# Editing an antibody Fv against a DUF5615 domain-containing protein

The starting design is an antibody Fv whose heavy chain (HC) and light chain (LC) both sit against the target, a DUF5615 domain-containing protein.

Target: MKFVADENLDRQVVERLRGDGHVVWYVAEMAPGVSDQDVLNLANHEQAVLVTADKDFGELVFRQHLLSPGVILLRLTELLPTVKAEVLARAITGHMKEMAGNFVVVSHRAIRIRQSRT

Starting design: VH: QVQLVESGGGVVRPGRSLRLSCAASGFTGDYAAENWVRQAPGKGLEWVAYILLGELFKYYRDSVKGRFTISRDDSKNTLYLQMNSLRTEDTAVYYCARIGLIVETDEGATYDPEVWGLGTTVTVSS VL: DIVMTQSPLSLSVTPGEPASISCRSSQSLDDFDGSITLDWYLQKPGHSPQLLIYLVSYRASGVPDRFSGSGSGTEYTLKISRVEAEDVGVYYCMQSTELPITFGQGTKLEIK

Predicted starting complex, target first:
Amino acid sequence: MKFVADENLDRQVVERLRGDGHVVWYVAEMAPGVSDQDVLNLANHEQAVLVTADKDFGELVFRQHLLSPGVILLRLTELLPTVKAEVLARAITGHMKEMAGNFVVVSHRAIRIRQSRT
Amino acid sequence: QVQLVESGGGVVRPGRSLRLSCAASGFTGDYAAENWVRQAPGKGLEWVAYILLGELFKYYRDSVKGRFTISRDDSKNTLYLQMNSLRTEDTAVYYCARIGLIVETDEGATYDPEVWGLGTTVTVSS
Amino acid sequence: DIVMTQSPLSLSVTPGEPASISCRSSQSLDDFDGSITLDWYLQKPGHSPQLLIYLVSYRASGVPDRFSGSGSGTEYTLKISRVEAEDVGVYYCMQSTELPITFGQGTKLEIK
Repeated sequence: MKFVADENLDRQVVERLRGDGHVVWYVAEMAPGVSDQDVLNLANHEQAVLVTADKDFGELVFRQHLLSPGVILLRLTELLPTVKAEVLARAITGHMKEMAGNFVVVSHRAIRIRQSRT
Repeated sequence: QVQLVESGGGVVRPGRSLRLSCAASGFTGDYAAENWVRQAPGKGLEWVAYILLGELFKYYRDSVKGRFTISRDDSKNTLYLQMNSLRTEDTAVYYCARIGLIVETDEGATYDPEVWGLGTTVTVSS
Repeated sequence: DIVMTQSPLSLSVTPGEPASISCRSSQSLDDFDGSITLDWYLQKPGHSPQLLIYLVSYRASGVPDRFSGSGSGTEYTLKISRVEAEDVGVYYCMQSTELPITFGQGTKLEIK
């Protein structure tokens, strides 16, 4: 799959996704001053799923239909970065078809999938 | 079909140690958490310890932290609880449990199987 | 830690009549998208706990439709529309929204 990882996402998560064969644009590796709009434009252009730990940004993108490929919100803040990476990698392997085009919240107990309205 | 069977319970004096085992038959780990839950005589359920992703993440209730260690031996398909410095308040039936991942959508929820063992009794008395 | 408080702690019911059990949390269990990780268990005498209801209102596989769950925020309810003899045992609510996982103190249901 293709992903855009928000600037605040742990580097270990990005490295795991790349190691699993996914294409990842990591905002922290981009030029200074990249805006949220720039990130969304890239994700839509590349048909990449946004991965973020920013609850407010994730909700905004979902409610305003700003990103057609979908959003993954990680609710894993208490976990070590390598554990977060493993949780996300397993969630993608098990549920990739259900994640595309949707708003997905990944926690240690649950995967919650909200379908976008057409 | 997954079955969980606990063992290693017994009667011990305060300050001693016990190791509980939870053998799984047919168990296949997939994003599921494995837990120890205890129930003191005539009391309610109390969560004790949690292990996720094999051994990447372990979490304990405060009253057992530093005394109990949850672990897993994948070659034996077995979960363990090492209980050191036992106290009378640790007296309980100990259950192992695999609490499944929930997948929720706007149309409903699916649920992985939840499996509990039959329990093993630990009595700590002076 | 989130404290889960059940009421009543004991309930005696005539067969065929309804029963209702409350569970209150010390803080809201709501997530930003309205999802709530609150479950109900029944422990029959001499048995391990068994899941009845998950995510507030979904019945576990094999659970009769006379069992229903509802609630939001800090208040949750399990209802049994017609109590049967097989429903005897201790009912627990459980939250897993935050660690540590916490249970209510239990509600013992008996038949008159």

Numbering is sequential along each chain, and residues without an HC or LC label belong to the target. The third HC loop runs alongside a target strand, making backbone hydrogen bonds with Arg109, Ile111 and Ile113. The other HC loops meet the helix bearing Val83, Glu86, Val87 and Arg90. LC Phe32 rests against Leu73, Phe103 and Val105, while LC Asp31 and LC Asp39 pair with Arg75 and Arg109, respectively.

Every structure and effect on binding here comes from computation, not experiment. Each candidate is built on the running best, initially the starting design, and compared with it.

1. HC Y31H replaces a first-loop tyrosine that touches Val87 and Arg90. In the prediction, the edit seems not to matter for binding, and it is not kept. Histidine retains only the Arg90 contact, suggesting that reaching Val87 from here adds little.

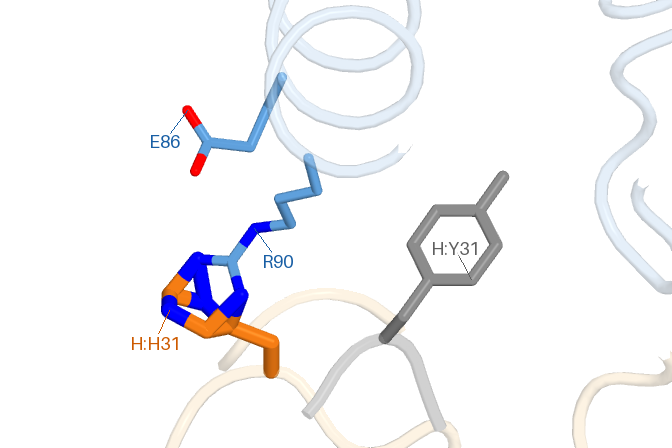
HC Y31H beside Glu86 and Arg90, with the old side chain gray, the new one orange and target residues blue. These views use one predicted model apiece and draw its polar contacts as dashes; the text counts only contacts that most of the models share.

2. HC Y31L + HC L101F changes the same tyrosine and a third-loop leucine lying against Arg109, Ala110 and Ile111. Basically, the pair pushes predicted binding upward, and this candidate becomes the running best. HC Leu31 touches Arg90, while HC Phe101 keeps the old leucine's contacts and adds His108. The ring may fill its site better, but this comparison cannot separate the edits.

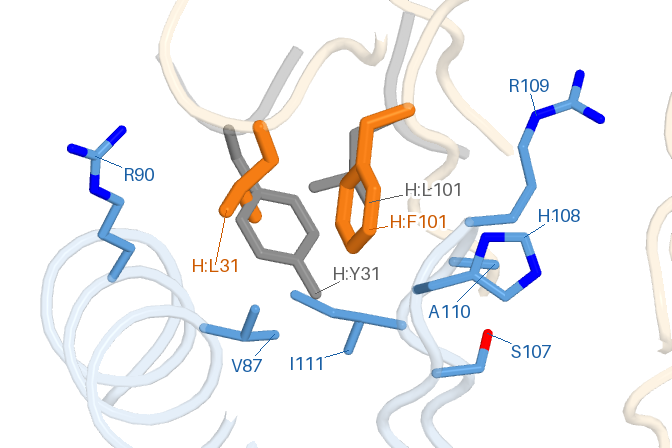
HC Y31L + HC L101F with Val87, Arg90 and Ser107 through Ile111.

3. Consider LC M94V, which shortens a third-loop methionine that only grazes Arg109. It tends to worsen modelled binding and is dropped. Valine has no steady target contact, and HC Tyr111 loses its hydrogen bond to Arg109. Although contacts with Arg114 appear elsewhere, the methionine may be more useful as support for the residues around Arg109.

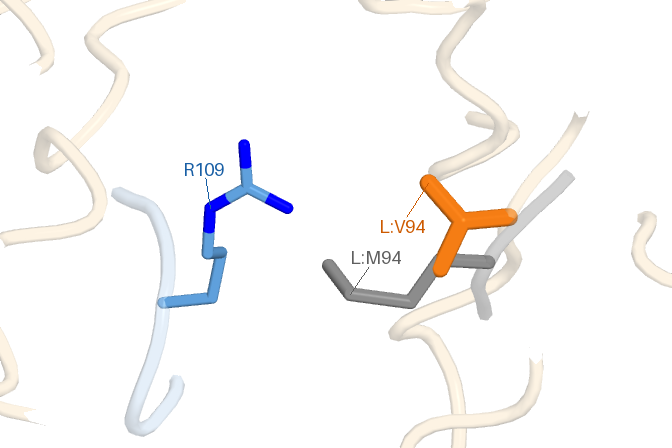
LC M94V near Arg109.

4. HC F101W enlarges the ring that lies along His108 through Ile111. Put simply, the binder is predicted to stick less tightly, so phenylalanine stays. Tryptophan reaches Val87, Ala91 and Val106 and hydrogen-bonds to the backbone of Ser107 and Arg109, but leaves His108. These added contacts do not explain the decline; the larger ring may fit with some strain.

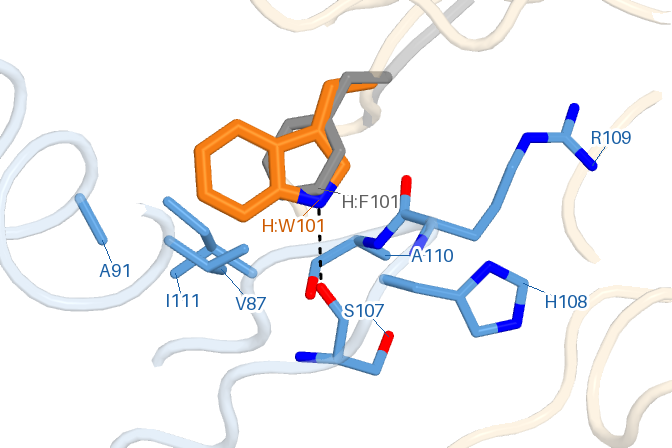
HC F101W with Val87, Ala91 and Ser107 through Ile111.

5. HC F101S exchanges the same ring for a small polar side chain. The computed verdict is that it seems to hurt binding greatly, and it is discarded. No reliable pose emerges, so new contacts cannot be described. Loss of nonpolar bulk against the target is a likely cause.

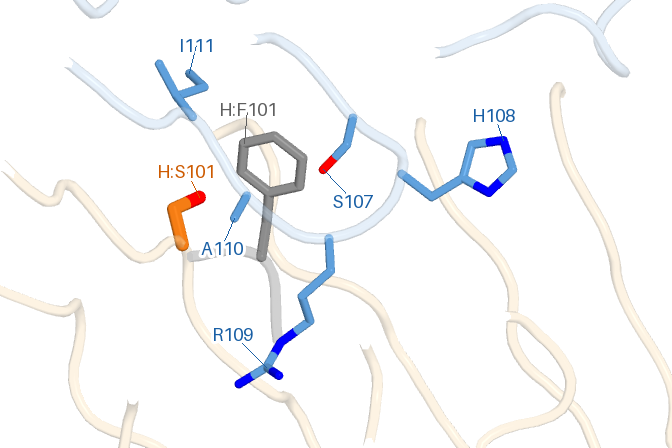
HC F101S with Ser107 through Ile111.

6. HC L53R puts a positive charge in place of a second-loop leucine resting on Glu86 and Arg90. The edit pushes predicted binding downward and is not kept. A backbone hydrogen bond to Arg90 replaces the leucine's packing. Leucine probably suits the nonpolar stems of these charged target residues better than arginine does.

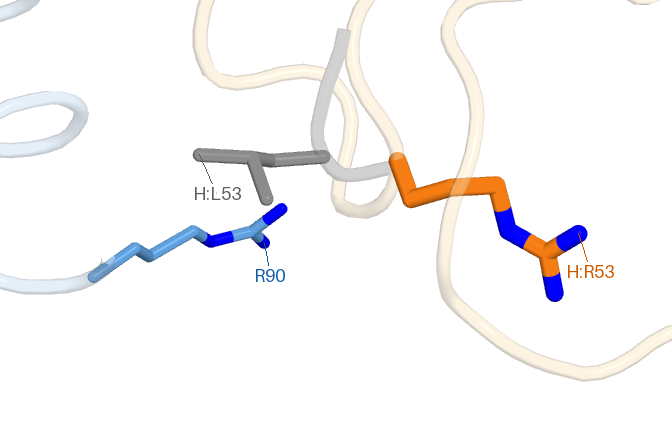
HC L53R beside Arg90.

7. Consider HC F101L + LC G34D, which restores leucine at the site along His108 through Ile111 and replaces a first-loop glycine whose backbone bonds to Arg112. The pair tends to leave computed binding alone, and neither edit is carried forward. HC Leu101 gives up His108, while LC Asp34 keeps the backbone bond and adds a salt bridge to Arg114. A loss and a gain may be cancelling.

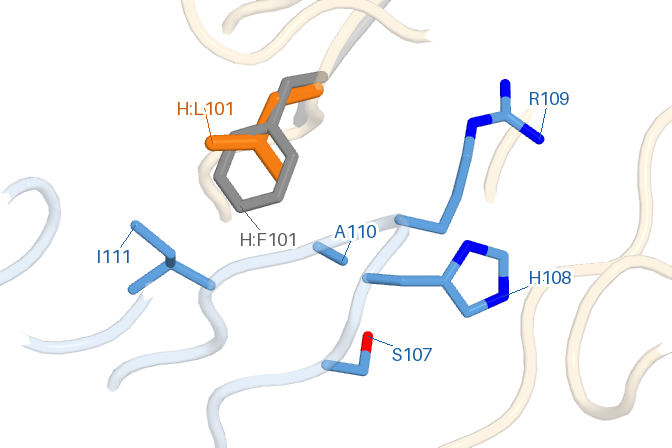
The HC F101L edit with Ser107 through Ile111.

8. HC I102L alters a third-loop isoleucine that touches Arg109 and Ala110 and pairs its backbone with Arg109 and Ile111. Put simply, the binder is expected to stick far less tightly, and isoleucine stays. Leucine preserves the backbone bonds and the Ala110 contact but no longer presses against Arg109. Isoleucine branches closer to the backbone, which may favor both this packing and an extended strand shape.

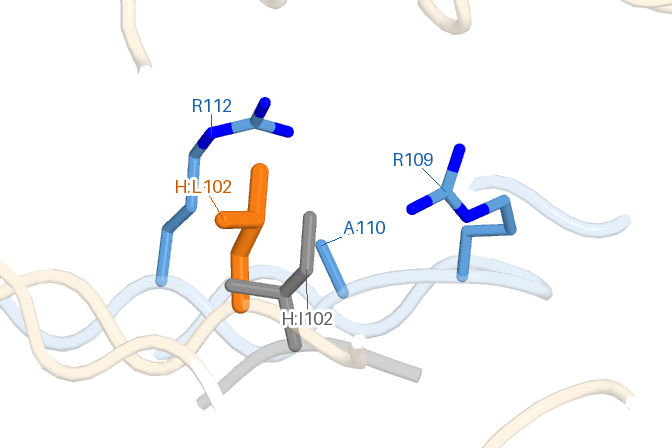
HC I102L with Arg109, Ala110 and Arg112.

9. HC L52W enlarges a second-loop leucine that only brushes Leu79, Val83 and Val87. In the model it seems to help binding, giving a new running best. Tryptophan settles against Val87 and His108, and HC Leu53 now also reaches Val87. Filling the space between the helix and the His108 loop apparently outweighs several losses, including the hydrogen bond from HC Tyr50 to His108.

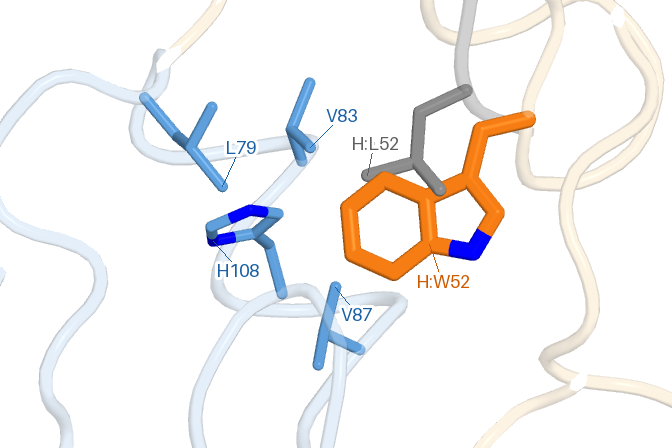
HC L52W with Leu79, Val83, Val87 and His108.

10. LC S35D puts a negative charge at a first-loop serine in slight contact with Arg112. Basically, it pushes predicted binding sharply downward, and it is dropped. Aspartate gains a salt bridge to Arg112 and a hydrogen bond to Ser107, but LC Asp31 loses its bridge to Arg75 and LC Phe32 leaves Lys55. Another carboxylate may unsettle this already acidic loop.

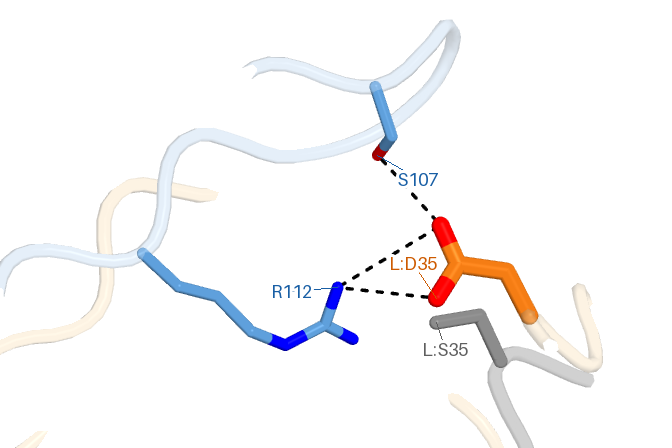
LC S35D with Ser107 and Arg112.

11. Consider HC G100W, at a third-loop glycine whose backbone hydrogen-bonds to Arg109. It worsens modelled binding severely, so glycine stays. The complex cannot be placed with confidence. There may be no room for so large a side chain, or the loop may need glycine's backbone freedom.

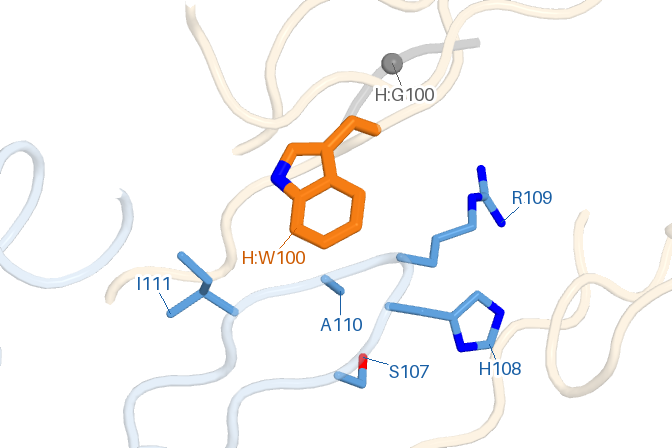
HC G100W with Ser107 through Ile111.

12. HC F101T puts a short, branched, polar residue in place of the ring along His108 through Ile111. The binder is predicted to hold the target far less tightly, and the edit is discarded. As with serine, there is no dependable pose. Threonine probably also covers too little of this surface.

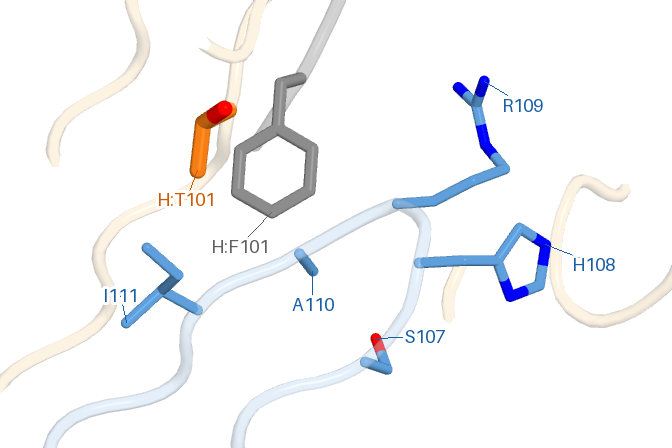
HC F101T with Ser107 through Ile111.

13. HC Y111I replaces a third-loop tyrosine that hydrogen-bonds to Arg109. By computation it seems to help binding, and this candidate becomes the running best. The new isoleucine only skims Arg109, so the contacts do not explain the gain. The tyrosine's hydrogen bond appears dispensable.

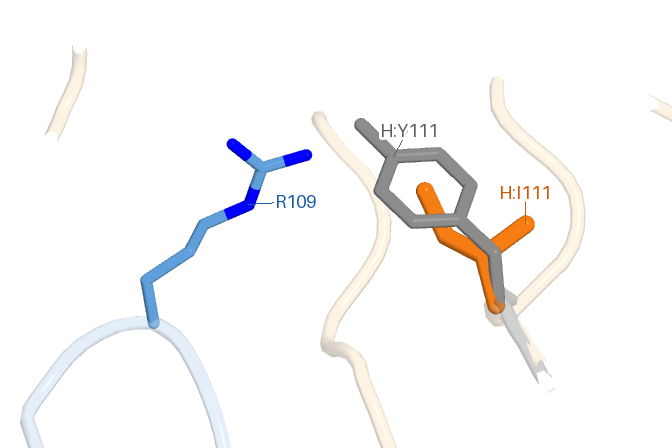
HC Y111I near Arg109.

14. HC F101L, now made alone, again removes the ring that touches His108 through Ile111. It pushes computed binding steeply downward, and phenylalanine stays. Leucine keeps Arg109, Ala110 and Ile111 but loses His108, suggesting that the ring's reach matters. This fits compensation by LC G34D in candidate 7, although the running best has changed since then.

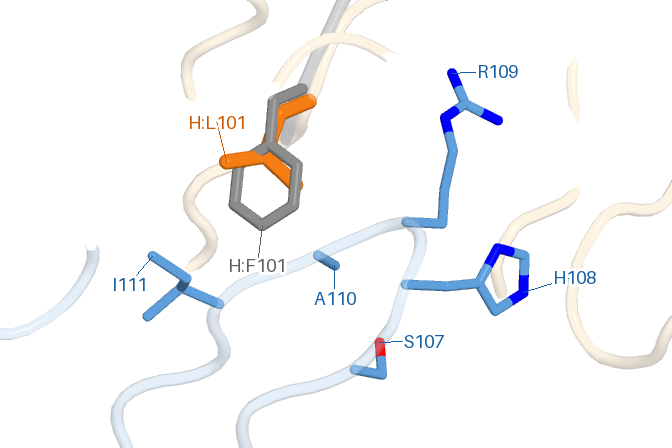
HC F101L with Ser107 through Ile111.

15. Consider LC T37L, at a first-loop threonine lying against Arg109. It tends to leave predicted binding alone and is not adopted. Leucine makes the same contact, so the threonine hydroxyl probably contributes little.

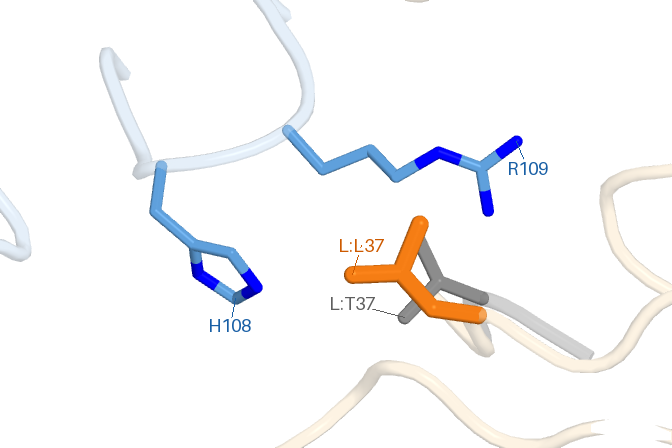
LC T37L with His108 and Arg109.

16. HC L53R returns, now next to HC Trp52 and replacing a leucine that touches Glu86, Val87 and Arg90. Put simply, the modelled binder sticks far less tightly, and the edit is dropped. Arginine loses that packing and brings its charge close to Arg90, while HC Leu56 leaves Glu86. Repulsion, together with more packing to lose, may explain the larger penalty than in candidate 6.

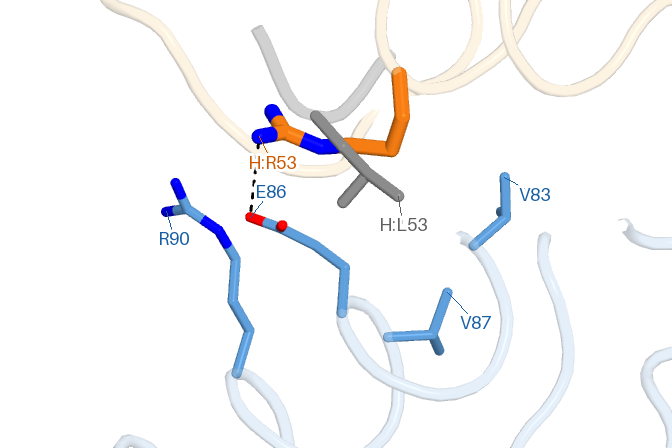
HC L53R with Val83, Glu86, Val87 and Arg90.

The overall best is candidate 13, which carries HC Y31L + HC L52W + HC L101F + HC Y111I. Its interface is modelled with confidence, and it is predicted to bind far better than the starting design.

Final design: VH: QVQLVESGGGVVRPGRSLRLSCAASGFTGDLAAENWVRQAPGKGLEWVAYIWLGELFKYYRDSVKGRFTISRDDSKNTLYLQMNSLRTEDTAVYYCARIGFIVETDEGATIDPEVWGLGTTVTVSS VL: DIVMTQSPLSLSVTPGEPASISCRSSQSLDDFDGSITLDWYLQKPGHSPQLLIYLVSYRASGVPDRFSGSGSGTEYTLKISRVEAEDVGVYYCMQSTELPITFGQGTKLEIK

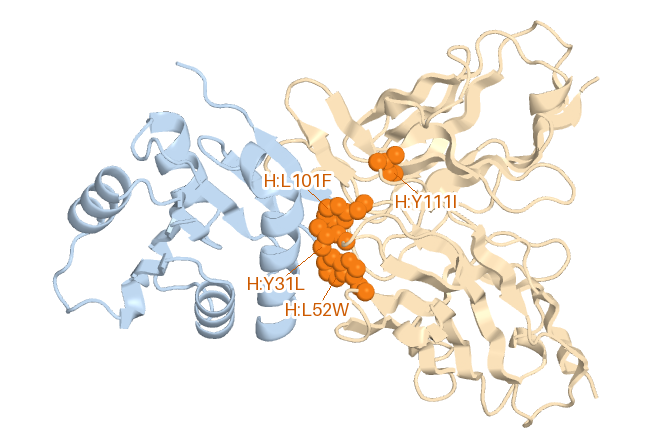
The final complex, with the target pale blue, the binder pale orange and side chains that differ from the start as orange spheres.

The predictions favor a binder that follows the target closely from His108 to Ile113. HC Gly100, HC Ile102 and HC Glu104 supply backbone hydrogen bonds, and isoleucine is strongly preferred to leucine at HC 102. At HC 101, phenylalanine suits the site better than tryptophan or leucine, and far better than serine or threonine. Against the helix, the favored side chains are a large aromatic at HC 52 and a nonpolar leucine at HC 53.

Around Arg109, which pairs with LC Asp39, the predictions favor methionine over valine at LC 94 and isoleucine over tyrosine at HC 111. HC 31 and LC 37 appear more tolerant. The changes to avoid are great bulk at HC 100, small polar residues at HC 101, positive charge at HC 53 and aspartate at LC 35. Even on this arginine-rich surface, an added salt bridge does not guarantee better predicted binding.